# Designing a minibinder for a LuxR-family regulator

Target, a LuxR-family two-component transcriptional regulator from Nitrolancea hollandica Lb (possibly one domain): MNTSSSPPAEISPARLVIVDDHALVREGLRSMLEAEPDLHIAGEAANGREAIELCRRLRPDVVLMDLRMPVMDGIAATRRIKAEYPSTHVIILTIRDSPDYLTEAREAGADAYLLKEVSHQEIAATIRHVLQRQPVRQQWRL

Starting binder, 63 residues: MSIKEQLEKAIKDYERFKKRYERFAEKVAESGEDDERVQAVLANFKEMLEDKEELIEELKKQL

Modelled complex:
Amino acid sequence: MNTSSSPPAEISPARLVIVDDHALVREGLRSMLEAEPDLHIAGEAANGREAIELCRRLRPDVVLMDLRMPVMDGIAATRRIKAEYPSTHVIILTIRDSPDYLTEAREAGADAYLLKEVSHQEIAATIRHVLQRQPVRQQWRL
Amino acid sequence: MSIKEQLEKAIKDYERFKKRYERFAEKVAESGEDDERVQAVLANFKEMLEDKEELIEELKKQL
């Protein structure tokens, strides 16, 4: 029996879930983020309850979480997700900046907090940062 | 990769995402939606296309 085959060379995309109660917001974010070959939108949810269910089924790498949603808001969802799926990273992505929300998000365990107005490049960079996909092991000696 | 090859990839990428942008912008316009969240995402998407367009123009200058 020969088990010495080469390891797979391809890198799997990060699996993302978008959580926002507005369908056009989810569609726009999906369309922009699909430009990044290392990112894949694995699912979408319209509220925090659905987000938790998707985390159970999909075990995503990152959740992009809006704060204000019906049924269950993003702070409550973040707290539950981090408690039950600590390997899943949560990035809060919201339209408004509020010191109270920032504090609550941090205390709930959110890995980052961004405004929806930031560029797609910054959103993608933040996703990569929380996943530690930066090439930290490359050293340049010139 | 040569500048010509980089340019060909950049144009193909731009055309793909321009079509996606136009479809999304049309849906936003048809909805009559002026929600701040939707408008922020639409503007971000447009900026992405403008960045891709600038890259194409820069690559053309290097030919």
């Amino acid at each position: 029996m020969n088990t010495s085959s080469s390891p797979p060379a391809e890198i799997s995309p990060a699996r993302l879930v978008i959580v926002d109660d507005h369908a056009l917001v989810r569609e726009g974010l999906r369309s922009m983020l699909e430009a990044e070959p290392d990112l894949h939108i694995a699912g979408e949810a319209a509220n925090g309850r659905e987000a938790i269910e998707l985390c159970r089924r999909l075990r995503p790498d990152v959740v992009l979480m809006d704060l204000r949603m019906p049924v269950m808001d993003g702070i409550a969802a973040t707290r539950r997700i981090k408690a039950e799926y600590p390997s899943t990273h949560v990035i809060i992505l919201t339209i408004r900046d509020s010191p109270d929300y920032l504090t609550e998000a941090r205390e709930a365990g959110a890995d980052a907090y961004l405004l929806k107005e930031v560029s797609h490049q910054e959103i993608a960079a933040t996703i990569r940062h929380v996943l530690q996909r930066q090439p930290v092991r490359q050293q340049w000696r010139l | 990769m040569s500048i010509k090859e980089q340019l060909e990839k950049a144009i193909k990428d731009y055309e793909r995402f321009k079509k996606r942008y136009e479809r999304f912008a049309e849906k936003v316009a048809e909805s009559g939606e002026d929600d701040e969240r939707v408008q922020a995402v639409l503007a971000n998407f447009k900026e992405m296309l403008e960045d891709k367009e600038e890259l194409i123009e820069e690559l053309k200058k290097q030919l």

The target's site has a helical face running from Leu24 to Ala35, flanked by a polar patch (Asp20, Asp21, His22, Asp66, Arg68) near Ile95 and Arg96, and by the stretch from Lys116 to Gln121. The binder meets it with two helices and their connecting loop.

All structures and binding outcomes here come from computational prediction, not measurement. Each step alters the template, meaning the best design so far.

## Step 1: F24P+V38P+A40V+F45L

Q: Would F24P+V38P+A40V+F45L leave the binder binding any differently from the template?

A: Yes, more weakly, by prediction. In the template, these positions touch the target's Leu24, Gly28, Met32 and Lys116, among others. The variant has no reliable placement. Prolines in both helices plausibly disrupt the backbone, though no substitution is tested alone.

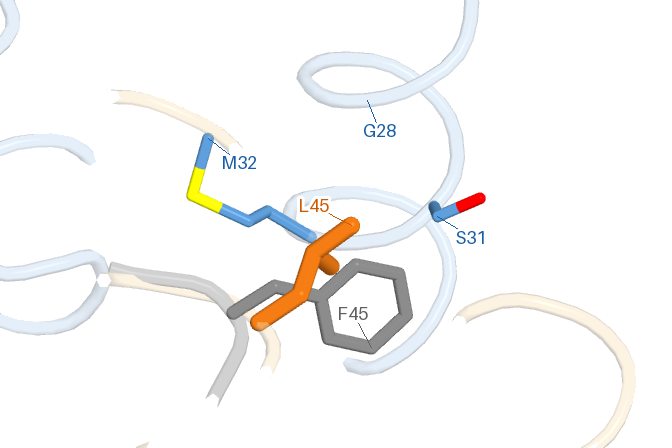
F45L beside target Gly28, Ser31 and Met32, with the old side chain gray, the new one orange and target residues blue. Each close-up shows one of several predicted models, with close polar atoms joined by dashes; only those that persist from model to model count as bonds in the text.

## Step 2: D51K

Q: If we make D51K, do we lose affinity?

A: No, predicted affinity is kept, and the template stays. Binder Asp51, in the second helix, only grazes target Gln121. Lysine brushes Ser119 too, apparently too lightly to matter.

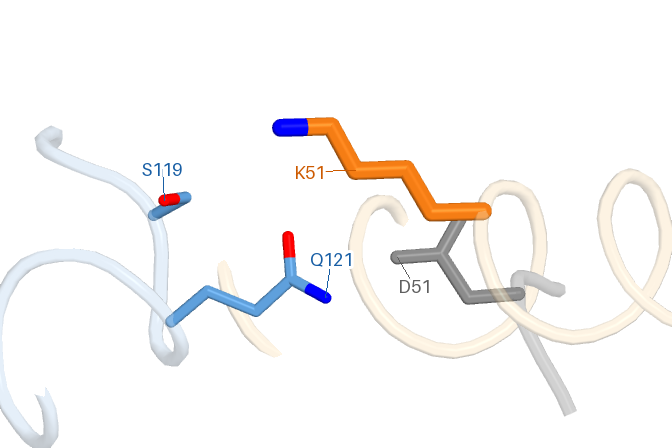
D51K with target Ser119 and Gln121.

## Step 3: F24L+K27Y+E33Q+D51T

Q: Does F24L+K27Y+E33Q+D51T reduce the binder's hold on the target?

A: Yes, the modelled hold is reduced. The binder gives up the ring lying on target Leu24, Glu27 and Gly28, and the lysine paired with Glu27, while its hydrogen-bond partner for target His22 changes. The new pose is uncertain, so these costs cannot be separated.

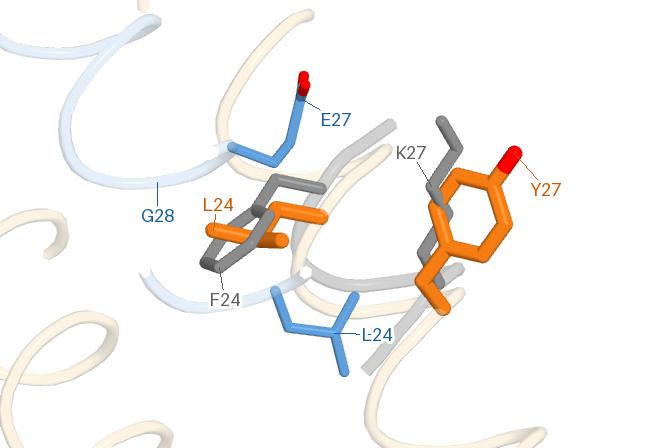
F24L+K27Y near target Leu24, Glu27 and Gly28.

## Step 4: R20Q+F24R+E36I+F45Y

Q: What's the binding verdict on R20Q+F24R+E36I+F45Y?

A: Unfavorable: much weaker predicted binding. Neutral replacements for binder Arg20 and Glu36 cannot keep the salt bridges to target Glu34 and Arg96, and both phenylalanines on the helical face become more polar. These may all contribute, but no trustworthy pose emerges.

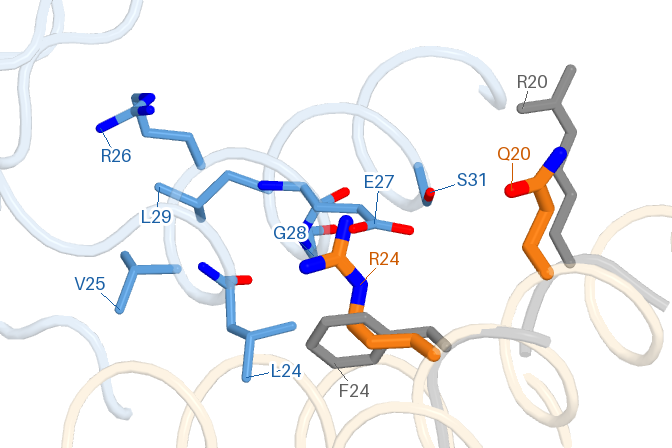
F24R+R20Q, overlaid on the template's pose, near target Leu24, Glu27, Gly28 and Ser31.

## Step 5: V28F

Q: Does V28F give better affinity than the template has?

A: No, poorer affinity is predicted. Binder Val28, in the first helix, has no lasting target contact, and the variant cannot be placed with confidence. The contacts offer no explanation; perhaps the ring crowds the binder's own structure.

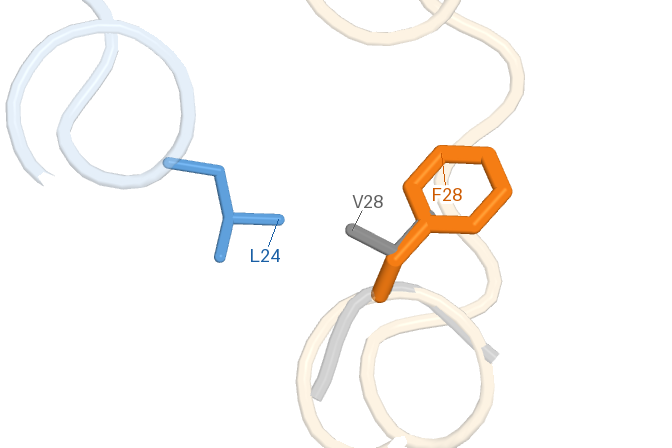
V28F with target Leu24.

## Step 6: E36A

Q: Would E36A change how the binder binds?

A: Yes, it is expected to bind more weakly. Binder Glu36, early in the second helix, rests against target Ile95 and forms a salt bridge with Arg96. Alanine loses the bridge and scarcely reaches Ile95, suggesting that length and charge are useful here.

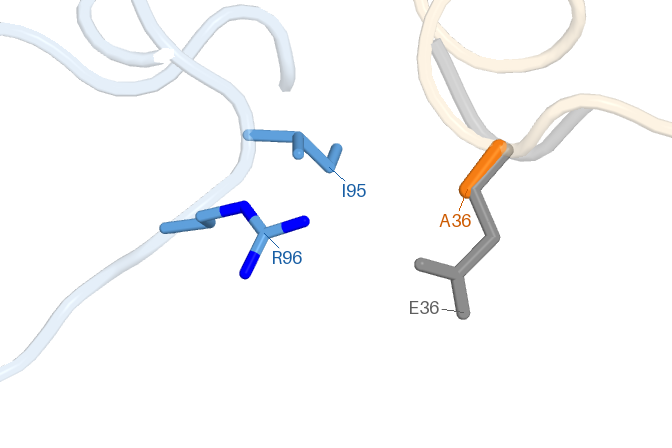
E36A with target Ile95 and Arg96.

## Step 7: D35K

Q: If we make D35K, do we lose affinity?

A: Yes, computed affinity falls. Asp35, in the binder's loop, lies against target His22. A long, positive side chain may suit that spot poorly, but the variant's position is too uncertain to tell.

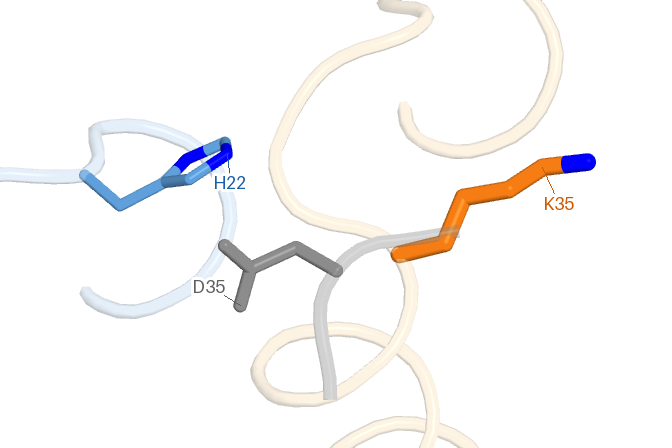
D35K, overlaid on the template's pose, beside target His22.

## Step 8: F24M+D35P+R37M+A40V

Q: Does F24M+D35P+R37M+A40V loosen the binder's hold?

A: Yes, the predicted hold is looser. Binder Arg37 forms salt bridges with target Asp20, Asp21 and Asp66, which methionine cannot do. That is a plausible cause, but the ring at binder position 24 also goes, and no dependable pose distinguishes the substitutions.

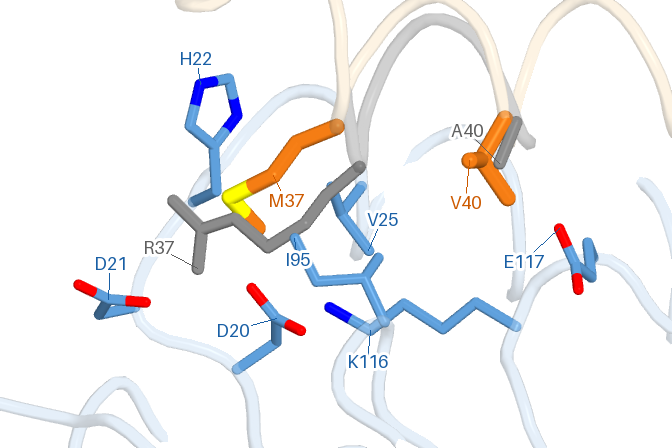
R37M+A40V near target Asp20, Asp21, His22, Ile95 and Lys116.

## Step 9: F17H+K27F+E33D+D51R

Q: What's the verdict on F17H+K27F+E33D+D51R?

A: Unfavorable: weaker modelled binding. The binder puts a more polar ring by target Ala35, drops the charge facing Glu27 and shortens the side chain reaching His22. With the docking unresolved, no single change can be blamed.

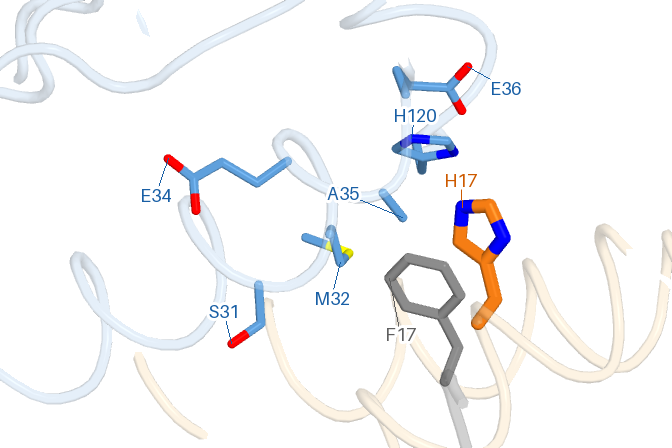
F17H near target Met32, Ala35 and His120.

## Step 10: M48S

Q: Does M48S give better affinity than the template has?

A: Yes, far better predicted affinity, and it becomes the template. Binder Met48, in the second helix, lies against target Met32 and His120. Serine hydrogen-bonds to both the side chain and backbone of His120, and its own backbone bonds to Gln121.

Elsewhere, binder Phe17 gains contact with target His120, Arg20 with Ala35, and Asn44 with Val118. The small polar residue seems to let the binder settle closer while supplying bonds that methionine does not.

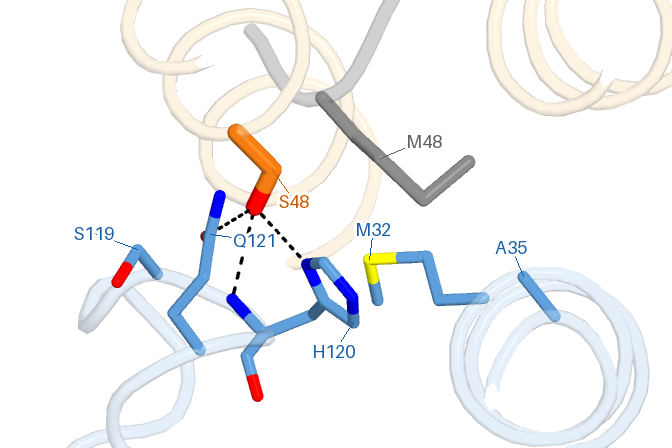
M48S with target Met32, Ser119, His120 and Gln121.

## Step 11: D51K

Q: Would D51K leave the binder binding differently from the new template?

A: Yes, more strongly in the prediction, so it is carried forward. Where aspartate only skims target Ser119 and Gln121, lysine lies against both and hydrogen-bonds to Ser119. Binder Ala40 also meets target Glu117. This substitution is neutral in step 2, so Ser48, one turn away, probably brings it within useful reach.

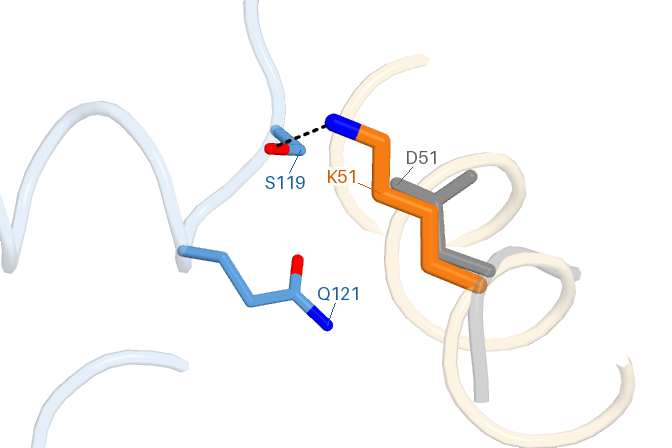
D51K with target Ser119 and Gln121.

## Step 12: F24L

Q: If we make F24L, do we lose affinity?

A: Yes, predicted affinity falls sharply. In the binder's first helix, leucine still touches target Glu27 and Gly28 but loses target Leu24. Glycine leaves an open patch on a helix, which a broad ring probably covers better than a branched side chain.

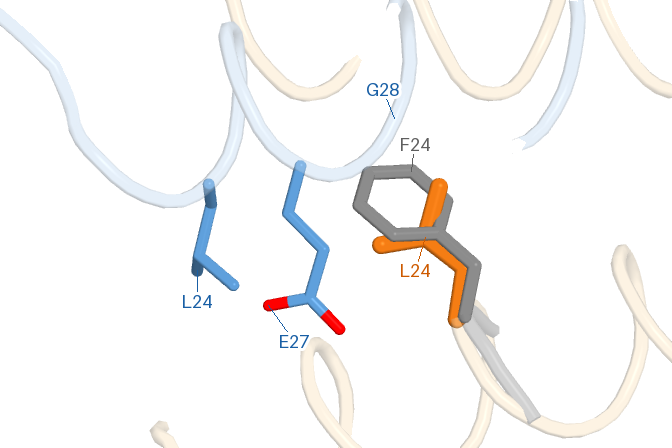
F24L with target Leu24, Glu27 and Gly28.

## Step 13: K27W+E36D+A40M+V41H

Q: Does K27W+E36D+A40M+V41H reduce the binder's hold?

A: Yes, the computed hold is greatly reduced. Binder Ala40 sits against target Glu117, and Val41 against Val25 and Gly28, so larger residues may not fit. The charge pairing with target Glu27 also goes, and the acid by Ile95 shortens. No convincing pose settles which matters.

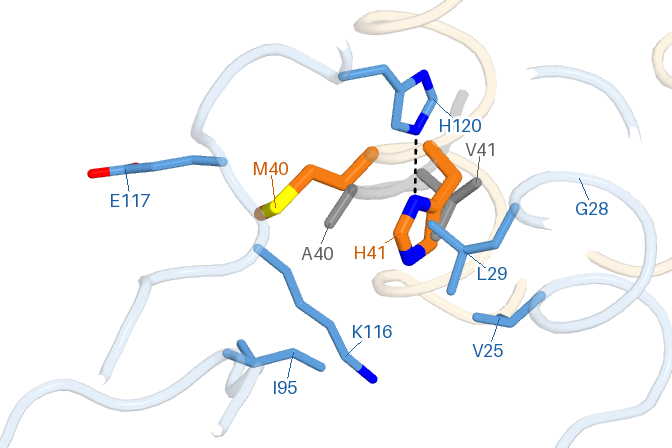
V41H+A40M near target Val25, Gly28, Lys116 and Glu117.

## Step 14: R20V+F24L+E33A+F45W

Q: What's the verdict on R20V+F24L+E33A+F45W?

A: Unfavorable: far weaker predicted binding, with no well-defined placement. F24L is already costly alone, so little can be learned about shortening binder Arg20 and Glu33, or enlarging Phe45 against target Ser31 and Met32.

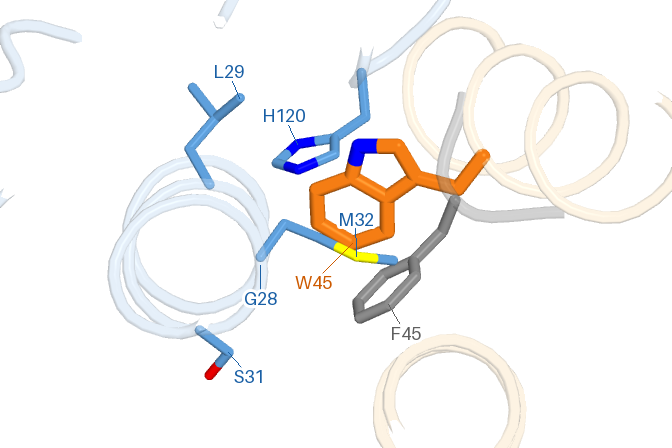
F45W near target Gly28, Ser31 and Met32.

## Step 15: R20K

Q: Does R20K give better affinity than the template has?

A: No, predicted affinity is about equal, and arginine stays. Binder Arg20 hydrogen-bonds to the backbone of target Ser31 and touches Glu34 and Ala35. Lysine trades these for a salt bridge with Glu34, while binder Phe24 loses target Glu27 and Ala40 loses Glu117. Gains and losses apparently balance.

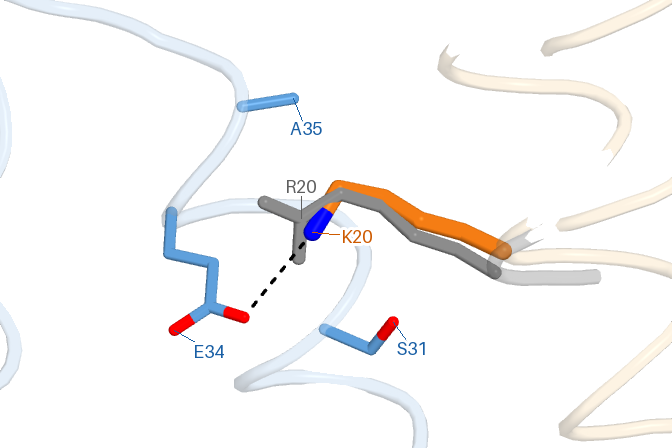
R20K with target Ser31, Glu34 and Ala35.

## Step 16: F24Y+D35S+R37K+V38I

Q: Would F24Y+D35S+R37K+V38I leave the binder binding any differently?

A: Yes, it is predicted to bind more strongly, and all four substitutions enter the template. Binder Tyr24 keeps a ring over target Leu24 and Gly28 and adds a hydrogen bond to the Leu24 backbone. Binder Lys37 pairs with target Asp66 as well as Asp20 and Asp21, and bonds to the Arg68 backbone.

Binder Ile38 retains target Leu24, but Ser35, Ile38 and Glu33 largely let go of His22. Binder Ala40 shifts from target Glu117 to Lys116, and Phe45 loses Ser31. The new polar bonds may outweigh the losses, though no substitution can be credited individually.

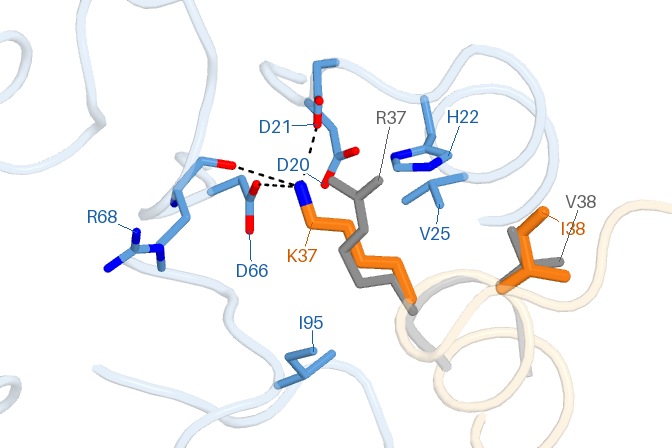
R37K+V38I near target Asp20, Asp21, His22, Asp66 and Arg68.

## Step 17: I38S+S48I+K51E+K52L

Q: If we make I38S+S48I+K51E+K52L, do we lose affinity?

A: Yes, modelled affinity falls steeply, and the template stays. The binder loses the hydroxyl that bonds to target His120, reverses the charge beside Ser119 and Gln121, and shrinks its nonpolar contact with Leu24. Binder Lys52 is only marginally involved beforehand. Step 10 makes S48I a likely contributor, but the pose is unreliable and the changes are bundled.

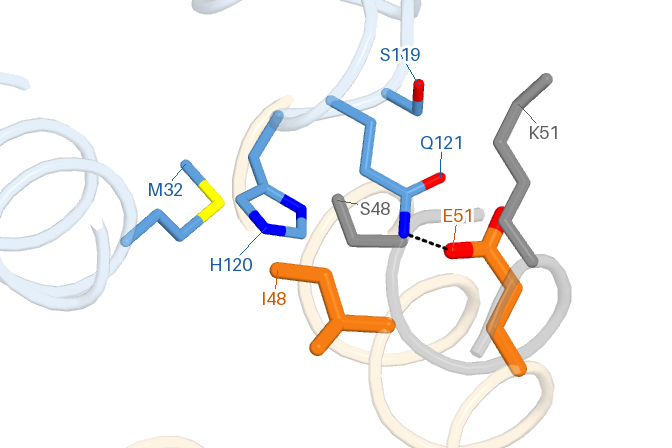
S48I+K51E near target Ser119, His120 and Gln121.

## What this target wants

The best design is that of step 16, carrying F24Y+D35S+R37K+V38I+M48S+D51K. It is predicted to bind far better than the start, with a confidently modelled interface.

Final binder: MSIKEQLEKAIKDYERFKKRYERYAEKVAESGEDSEKIQAVLANFKESLEKKEELIEELKKQL

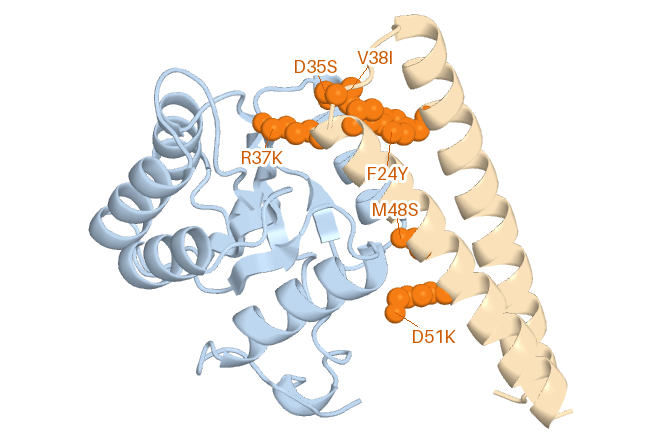
The final complex, with the target pale blue, the binder pale orange and side chains that differ from the start as orange spheres.

The predictions most clearly favor a small hydrogen-bonding residue, serine, at binder position 48 against target His120, and an aromatic ring at position 24 over target Leu24 and Gly28. With Ser48 present, they also favor lysine at 51, along target Ser119 and Gln121.

The favored designs match charges: a positive residue at binder position 37 for the target's aspartate cluster, Glu36 for target Arg96, and Lys27 for target Glu27. Position 20 accepts arginine or lysine. Binder Phe17, Ile38, Ala40, Val41 and Phe45 supply nonpolar contact, and Asn44 bonds to the target backbone at Lys116, Val118 and His120, although none of these is tested alone.

Among single substitutions, the predictions disfavor leucine at binder position 24, phenylalanine at 28, lysine at 35 and alanine at 36. With less certainty, because the evidence comes from combinations, they argue against helix prolines, bulk at 40 and 41, and removing the charge at 27 or 37.